# Mutating a nanobody against a serralysin C-terminal domain protein

The starting design is a 122-residue nanobody (VHH) that modelling cannot place on its target with any certainty. The target is a peptidase M10 serralysin C-terminal domain-containing protein from Alphaproteobacteria, and the sequence used may be just one domain of it.

Target sequence: MGNAGANTLNGGAGADLLYGRAGNDTFVFSTALGSSNIDRLTDFAADDTIQLARDGFTALSAGDLASSAFKDLGNTGAVVDSNDRILYNHDTGALSYDADGSGTAKTAIQFAVIDTKVMLTHADFLVA

Starting nanobody: QVQLVESGGGSAQPGGSLRLSCAVSGSISNIIAAGWFRQAPGKQRELVARIVTDDGEINYADSVKGRFTISRDNGWNTVYLQSNSLKPEDSAVYYCNVKRFNPALIELYHYWGQGTQVTVSS

The predicted pose of the binder on its target:
Amino acid sequence: MGNAGANTLNGGAGADLLYGRAGNDTFVFSTALGSSNIDRLTDFAADDTIQLARDGFTALSAGDLASSAFKDLGNTGAVVDSNDRILYNHDTGALSYDADGSGTAKTAIQFAVIDTKVMLTHADFLVA
Amino acid sequence: QVQLVESGGGSAQPGGSLRLSCAVSGSISNIIAAGWFRQAPGKQRELVARIVTDDGEINYADSVKGRFTISRDNGWNTVYLQSNSLKPEDSAVYYCNVKRFNPALIELYHYWGQGTQVTVSS
């Protein structure tokens, strides 16, 4: 069964400092996207989950995030294409959403910073 | 439900090797990732190695790259960690982890084994 100590944290509107502590935590991001709504996840670990609310991330399909929809810009030779919707840079921790599929990081909207800068993949995301 | 049983832990000398195994049983459909974490006394549990099932992407902690290799059998019934060139810093309890997606509830679940101790003498 699942682990004790699991928590769900919601950043809500505004920029927040989110601290999940130990356990399998879920960090939920919803409809208030924009530069004033960039949350910091101070202790995000590889066994935590990022949940993207469907009504805020309308270009994504419900369920686990498709591998084609995720790109880590910190990887050598990374190229953003029109399928990439969730953009992460493990060098800075920045986590952004490309709503219109422009194929460029310049128009993506940052919604979080992962302070721990852990390696992420599409498997760390749930669209619900 | 998914049940995980680790084996293969024990004592090693610096520079030695251990092969950890994780037997995976129960409802193994919709597993989206499987891997190994470790926890040393007084420290947070950290990722060691992980395989993502749909594209086979493998992630390693920087501290083990080039020394540890994760693998699995074709049916995801066993996940392995080949731990070479062991250092005292690798001493920890090693946990097998499986992440499973429930499409009916649109939820992710983590399953953990009980852990196996790895001790590398100083």
């Amino acid at each position: 069964m699942g682990n004790a100590g699991a928590n769900t944290l919601n950043g809500g509107a505004g920029a927040d400092l989110l601290y999940g502590r130990a356990g399998n935590d879920t960090f939920v991001f919803s409809t208030a996207l924009g530069s004033s709504n960039i949350d910091r996840l101070t202790d995000f670990a590889a066994d935590d989950t990022i949940q993207l609310a469907r009504d805020g991330f309308t270009a994504l399909s419900a369920g686990d995030l498709a591998s084609s929809a995720f790109k880590d810009l910190g990887n050598t030779g990374a190229v953003v294409d029109s399928n990439d919707r969730i953009l992460y840079n493990h060098d800075t921790g920045a986590l952004s959403y490309d709503a219109d599929g422009s194929g460029t990081a310049k128009t993506a909207i940052q919604f979080a910073v992962i302070d721990t800068k852990v390696m992420l993949t599409h498997a760390d995301f749930l669209v619900a | 439900q998914v049940q995980l049983v680790e084996s293969g832990g024990g004592s090693a000398q610096p520079g030695g090797s251990l092969r950890l195994s994780c037997a995976v049983s129960g409802s193994i459909s919709n597993i989206i990732a499987a891997g190994w974490f470790r926890q040393a006394p007084g420290k947070q549990r950290e990722l060691v190695a992980r395989i993502v099932t749909d594209d086979g992407e493998i992630n390693y902690a920087d501290s083990v790259k080039g020394r540890f290799t994760i693998s699995r059998d074709n049916g995801w019934n066993t996940v392995y960690l080949q731990s070479n060139s062991l250092k005292p810093e690798d001493s920890a309890v090693y946990y097998c982890n499986v992440k499973r997606f429930n499409p009916a509830l649109i939820e992710l679940y983590h399953y953990w084994g009980q852990g196996t101790q790895v001790t590398v003498s100083s």

Every structure here, and every verdict on whether a mutation strengthens, weakens or preserves binding, is computed rather than measured. Residues are numbered sequentially along each chain, without an antibody numbering scheme. Each trial mutates the best nanobody so far, called the parent.

## Trial 1: L108W and Y111Q

In the binder's CDR3 loop, L108 grows into tryptophan and Y111 becomes glutamine. Neither original residue has contacts that can be assigned. The prediction classes the mutant as affinity-reducing. It also lacks a reliable placement, so contacts cannot explain the loss, and the starting design remains the parent.

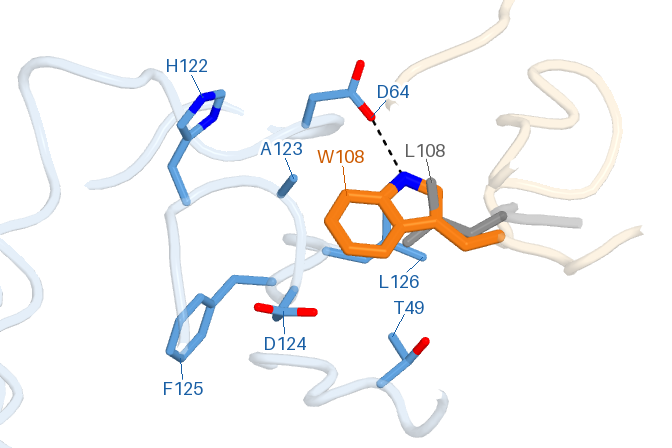
L108W, with the old side chain gray, the new one orange, and target residues including T49, F125 and L126 blue. Here and below, any dashes link polar atoms that lie close in one sampled model; the text counts only contacts that most of the models share.

## Trial 2: R50Y, D54E, L108R and Y111E

CDR2 loses an arginine and gets a longer acid, while CDR3 gains two charged residues, again with no known contacts to start from. This form is predicted to perform worse than the parent. Its position stays uncertain, and all four mutations are dropped.

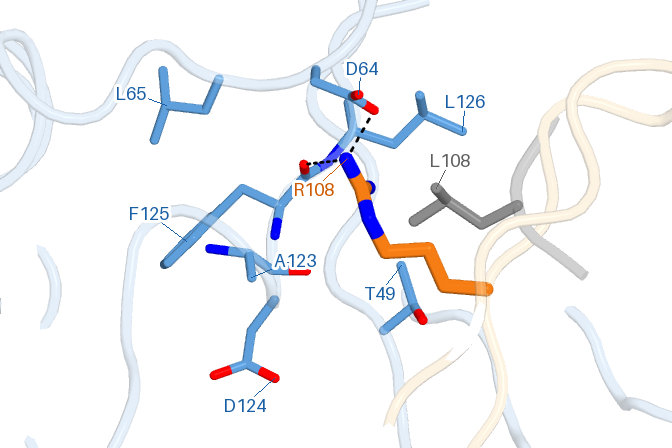
L108R beside target residues D64, D124, F125 and L126.

## Trial 3: K99R and L108F

In the still unplaced CDR3, K99 becomes arginine, keeping its charge, and L108 becomes aromatic. Against the parent, the pair likely wins on modelled binding.

A defined interface now appears. R99 forms a salt bridge with target D124 and hydrogen bonds to the target backbone at D48 and A123. F108 rests against target T49, D64, F125 and L126. Arginine can donate hydrogen bonds in more directions than lysine, and a flat ring plausibly suits this partly hydrophobic patch. Neither mutation is tested alone, and both carry forward.

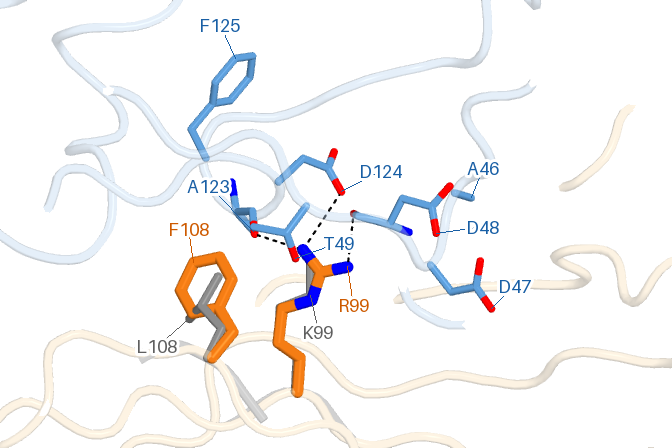
K99R and L108F with target residues including D48, T49, D124 and F125.

## Trial 4: T53A

T53, a CDR2 residue with no lasting target contact, is trimmed to alanine. The computed result is parity with the parent. A53 also stays clear of the target, which probably explains the tie, although neighbouring V52 now meets target H122. The parent keeps T53.

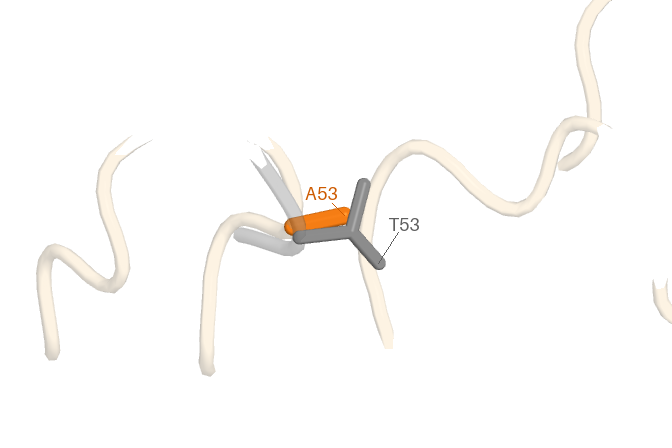
T53A, with no target residue near enough to draw.

## Trial 5: R50E, N59S, F101Y and F108W

In CDR2, R50 pairs with target D124 and bonds to the backbone of target A46, while N59 grazes target T121. In CDR3, F101 lies on target G63 and L126, and F108 covers the patch around target F125. The four mutations produce far looser predicted binding and are discarded.

The nanobody no longer has a dependable placement. Putting an acid opposite target D124 is a plausible cause, but the larger rings or N59S may contribute.

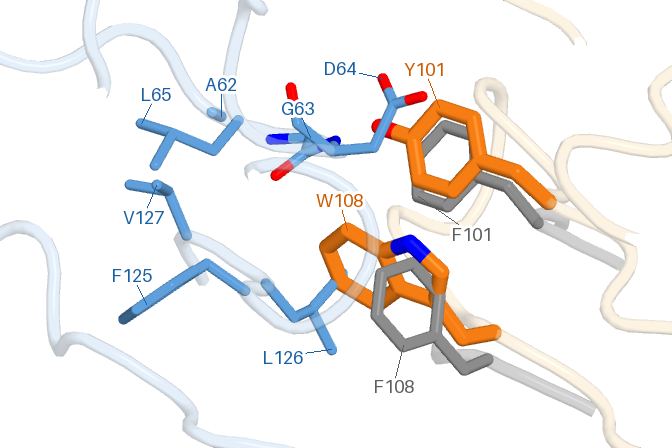
F108W and F101Y laid onto the parent's pose, near target G63, D64, F125 and L126.

## Trial 6: F101L

Leucine replaces the ring that lies on target G63 and L126. In the calculation, this neither helps nor hurts binding. L101 only brushes target D64 and L126. The binder's I32 gains contact with target D64, while its D54 comes close to that like charge. The ring appears dispensable, but the parent is unchanged.

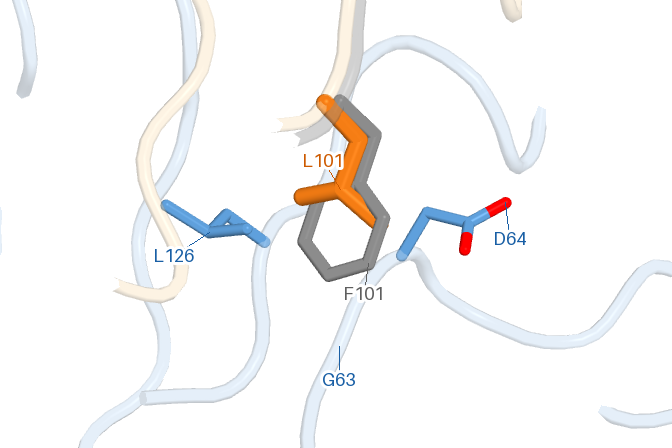
F101L beside target G63, D64 and L126.

## Trial 7: V52N, F101L, I106L and E107R

V52 in CDR2 touches target A123. In CDR3, F101 contacts target G63 and L126, I106 contacts target L126 and A128, and E107 skims target L126. This mutant is classed as affinity-enhancing in the prediction and becomes the parent.

N52 hydrogen bonds to target S67 and H122, L101 sits on target G63, and L106 meets target A62 and A128. R107 remains marginal. Elsewhere, R50 gains a bond to target T121 and the binder's L47 moves from target A46 to M119, while D54 loses its bond to target H122. An amide plausibly suits the polar partners at position 52, but no single mutation can take the credit.

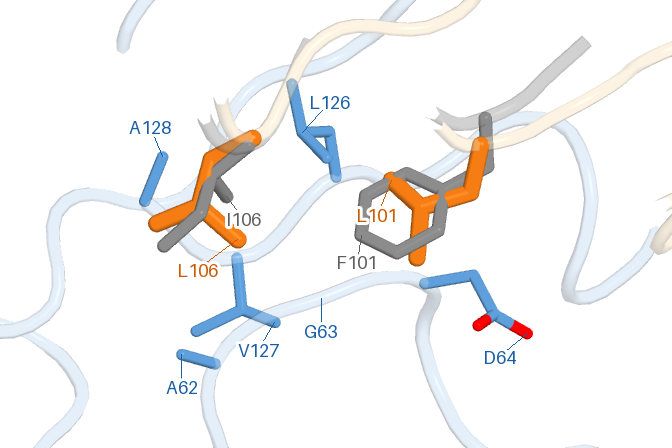
I106L and F101L with target residues including A62, G63, L126 and A128.

## Trial 8: I58A

I58 in CDR2, which makes no persistent target contact, shrinks to alanine. This form is predicted to perform better than the parent and replaces it.

A58 makes no steady contact either. However, D55 gains a hydrogen bond to target S67, and framework K65 gains one to target N75, while N52 trades its bond to target S67 for packing. Removing bulk may let CDR2 and the nearby framework settle more favorably.

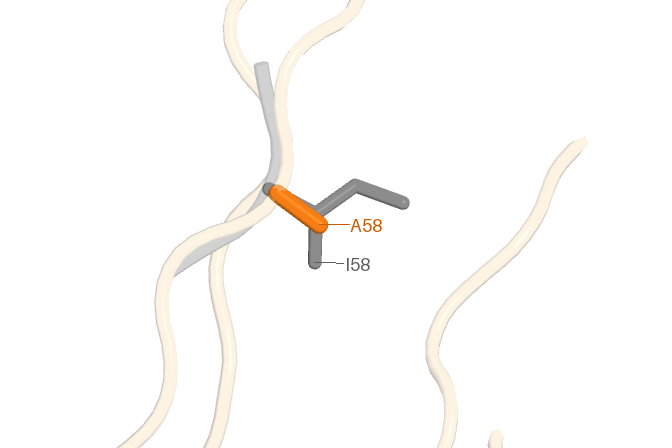
I58A, with no target residue within drawing range.

## Trial 9: D55Q, N59S, R99H and L106M

D55 bonds to target S67, N59 leans on target T121, and L106 contacts target A62 and A128. R99 holds target D124 and the target backbone at A46, D48 and A123. Against the parent, the variant likely loses on modelled binding by a wide margin, and it is set aside.

No trustworthy pose remains. Histidine is shorter than arginine and mostly uncharged, so it probably cannot sustain the R99 network, though the other mutations may share the blame.

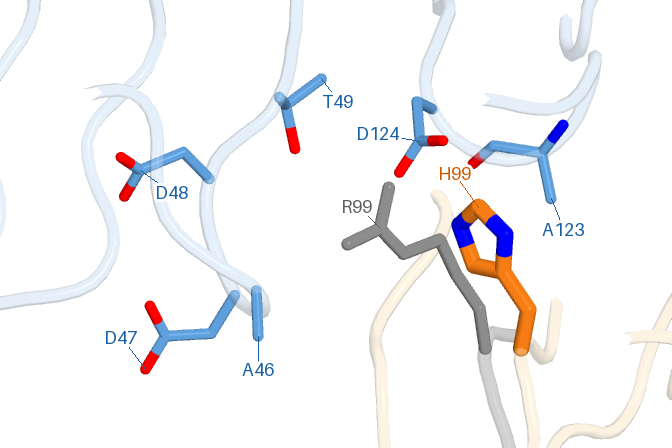
R99H laid onto the parent's pose, near target A46, D48, A123 and D124.

## Trial 10: H110Q

H110 in CDR3 rests on target D47 and hydrogen bonds to its backbone. With glutamine there, the computed result is parity with the parent, which stays. Q110 keeps both interactions, suggesting that an amide can stand in for the ring. R99 shifts a backbone bond from target A46 to D47 and adds a bond to target T49, while framework W112 leaves target A46.

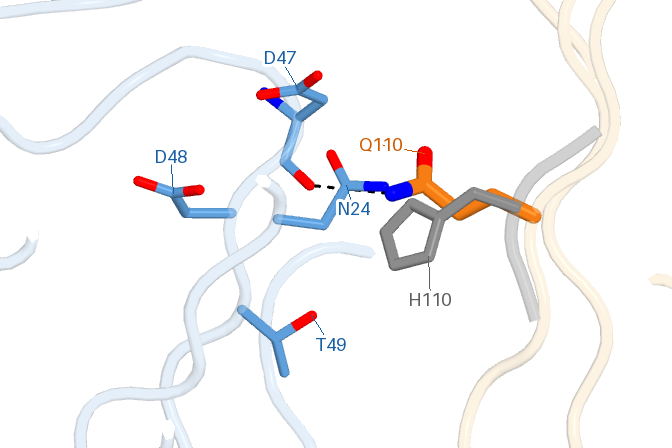
H110Q beside target N24, D47, D48 and T49.

## Trial 11: S29D and H110Q

S29 in CDR1 has no stable target contact, and H110 engages target D47. Mutating both produces equivalent predicted binding, and neither change is kept. D29 stays off the interface, where its charge probably matters little. Q110 retains the backbone bond without the packing, R99 rearranges as before, and L101 loses touch with target D64.

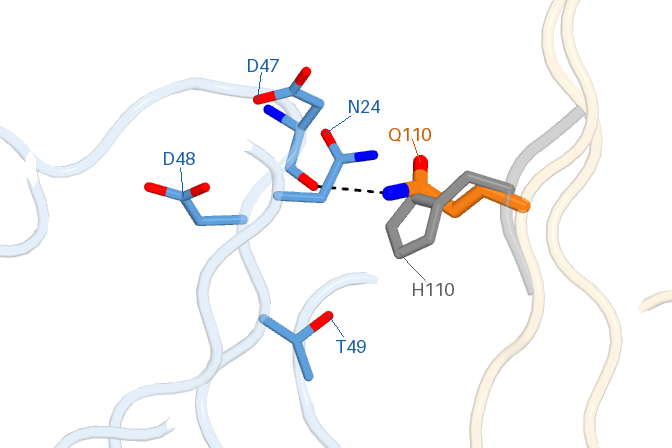
H110Q in the double mutant, with target N24, D47, D48 and T49.

## Trial 12: Y109L

Y109 lies between two contacting CDR3 residues but does not consistently reach the target. By calculation, leucine here neither helps nor hurts binding, so Y109 stays. L109 is similarly uninvolved. Adjacent H110 loses its backbone bond to target D47 and picks up target N24, hinting that this bond is not essential.

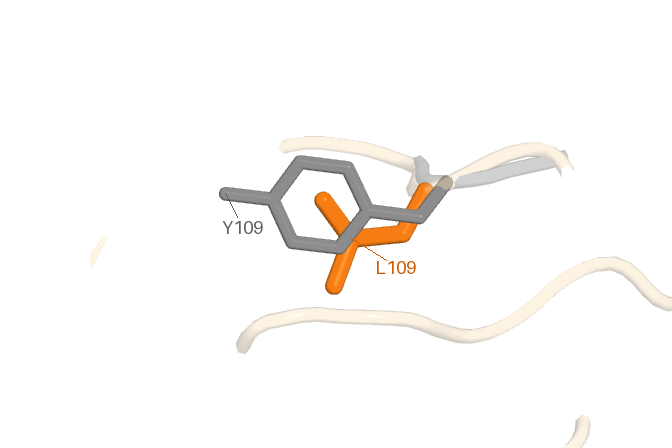
Y109L, with no target residue close enough to show.

## Trial 13: I32L, D55E, N59H and R99T

I32 in CDR1 touches target D64 and A123, D55 bonds to target S67, N59 contacts target T121, and R99 links target D124 with the nearby backbone. The prediction classes this mutant as strongly affinity-reducing, and it is dropped.

Its placement becomes uncertain. Threonine has neither the reach nor the charge of arginine, which fits the reading of trial 9, but position 99 is again not isolated.

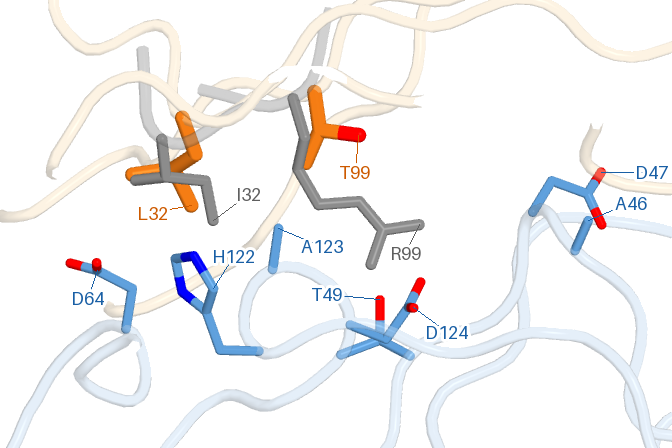
R99T and I32L with target residues including A46, D64, A123 and D124.

## Trial 14: I28L and H110Q

I28 in CDR1 has no regular target partner, while H110 sits on target D47. This form is expected to perform on a par with the parent and is not adopted. L28 finds no partner, Q110 preserves the backbone bond, and the R99 and W112 shifts of trial 10 recur, apparently without net effect.

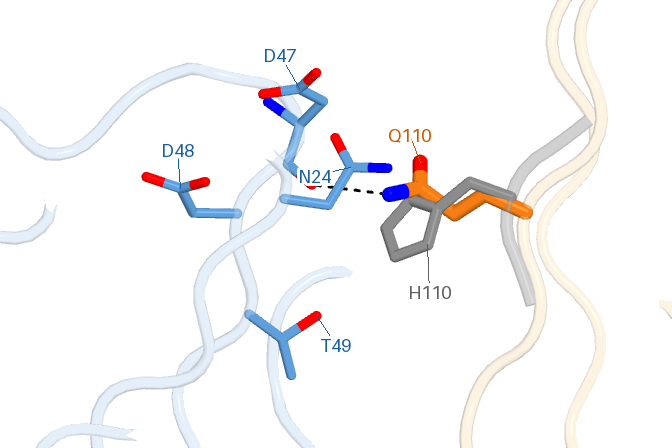
H110Q in this variant, near target N24, D47, D48 and T49.

## Trial 15: I32V, R50N, D54E and L101Y

I32 contacts target D64 and A123, and R50 engages target T121, A123 and D124. D54 bonds to target S67, and L101 lies on target G63 and D64. Against the parent, the variant likely loses heavily on modelled binding and is rejected.

Here the pose survives. E54 keeps the bonds to target S67, and Y101 meets target G63 and L126. N50 still bonds to target T121 but loses the salt bridge, and both N50 and V32 lose target A123. R99 also gives up its bond to target D48. The missing salt bridge and thinner packing are plausible causes, though they cannot be separated.

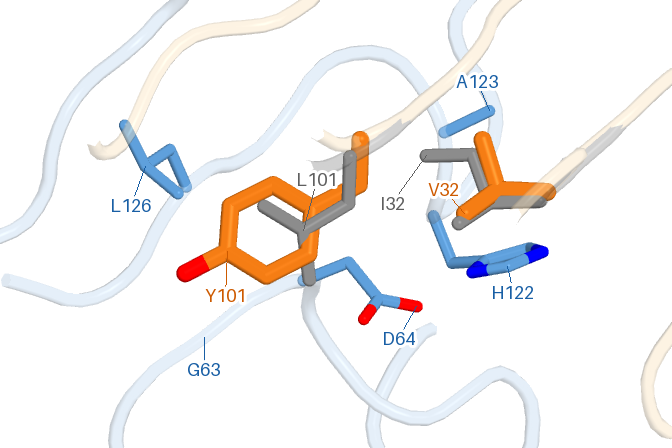
L101Y and I32V with target residues including G63, D64, A123 and L126.

## The resulting design

The best design is the one from trial 8, carrying V52N, I58A, K99R, F101L, I106L, E107R and L108F. Its interface is confidently modelled, and it is predicted to bind far better than the start.

Final nanobody: QVQLVESGGGSAQPGGSLRLSCAVSGSISNIIAAGWFRQAPGKQRELVARINTDDGEANYADSVKGRFTISRDNGWNTVYLQSNSLKPEDSAVYYCNVRRLNPALLRFYHYWGQGTQVTVSS

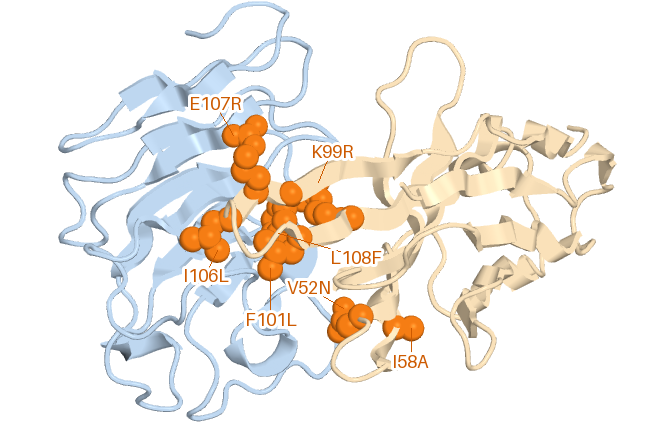
The final complex, with the target pale blue, the binder pale orange, and side chains that differ from the start as orange spheres.

## What this target wants from a binder

The predictions favor arginines at binder positions 50 and 99, both paired with target D124, with R99 also bonding to the target backbone. They favor phenylalanine at 108 against target F125 and L126, supported by hydrophobic residues at 32, 101 and 106. In CDR2, polar N52, D54 and D55 suit the region around target S67 and H122, and alanine is preferred to isoleucine at 58. Framework F37, R45, L47 and W112 add packing around target A46, D47 and M119.

Binder position 101 accepts leucine or phenylalanine, and 110 accepts histidine or glutamine. The mutations tried at 28, 29, 53 and 109 make little predicted difference. The main thing to avoid is replacing R50 or R99: every variant that does so is predicted to bind worse, although each carries other mutations too. The same caution, with the same caveat, applies to tryptophan or arginine at 108.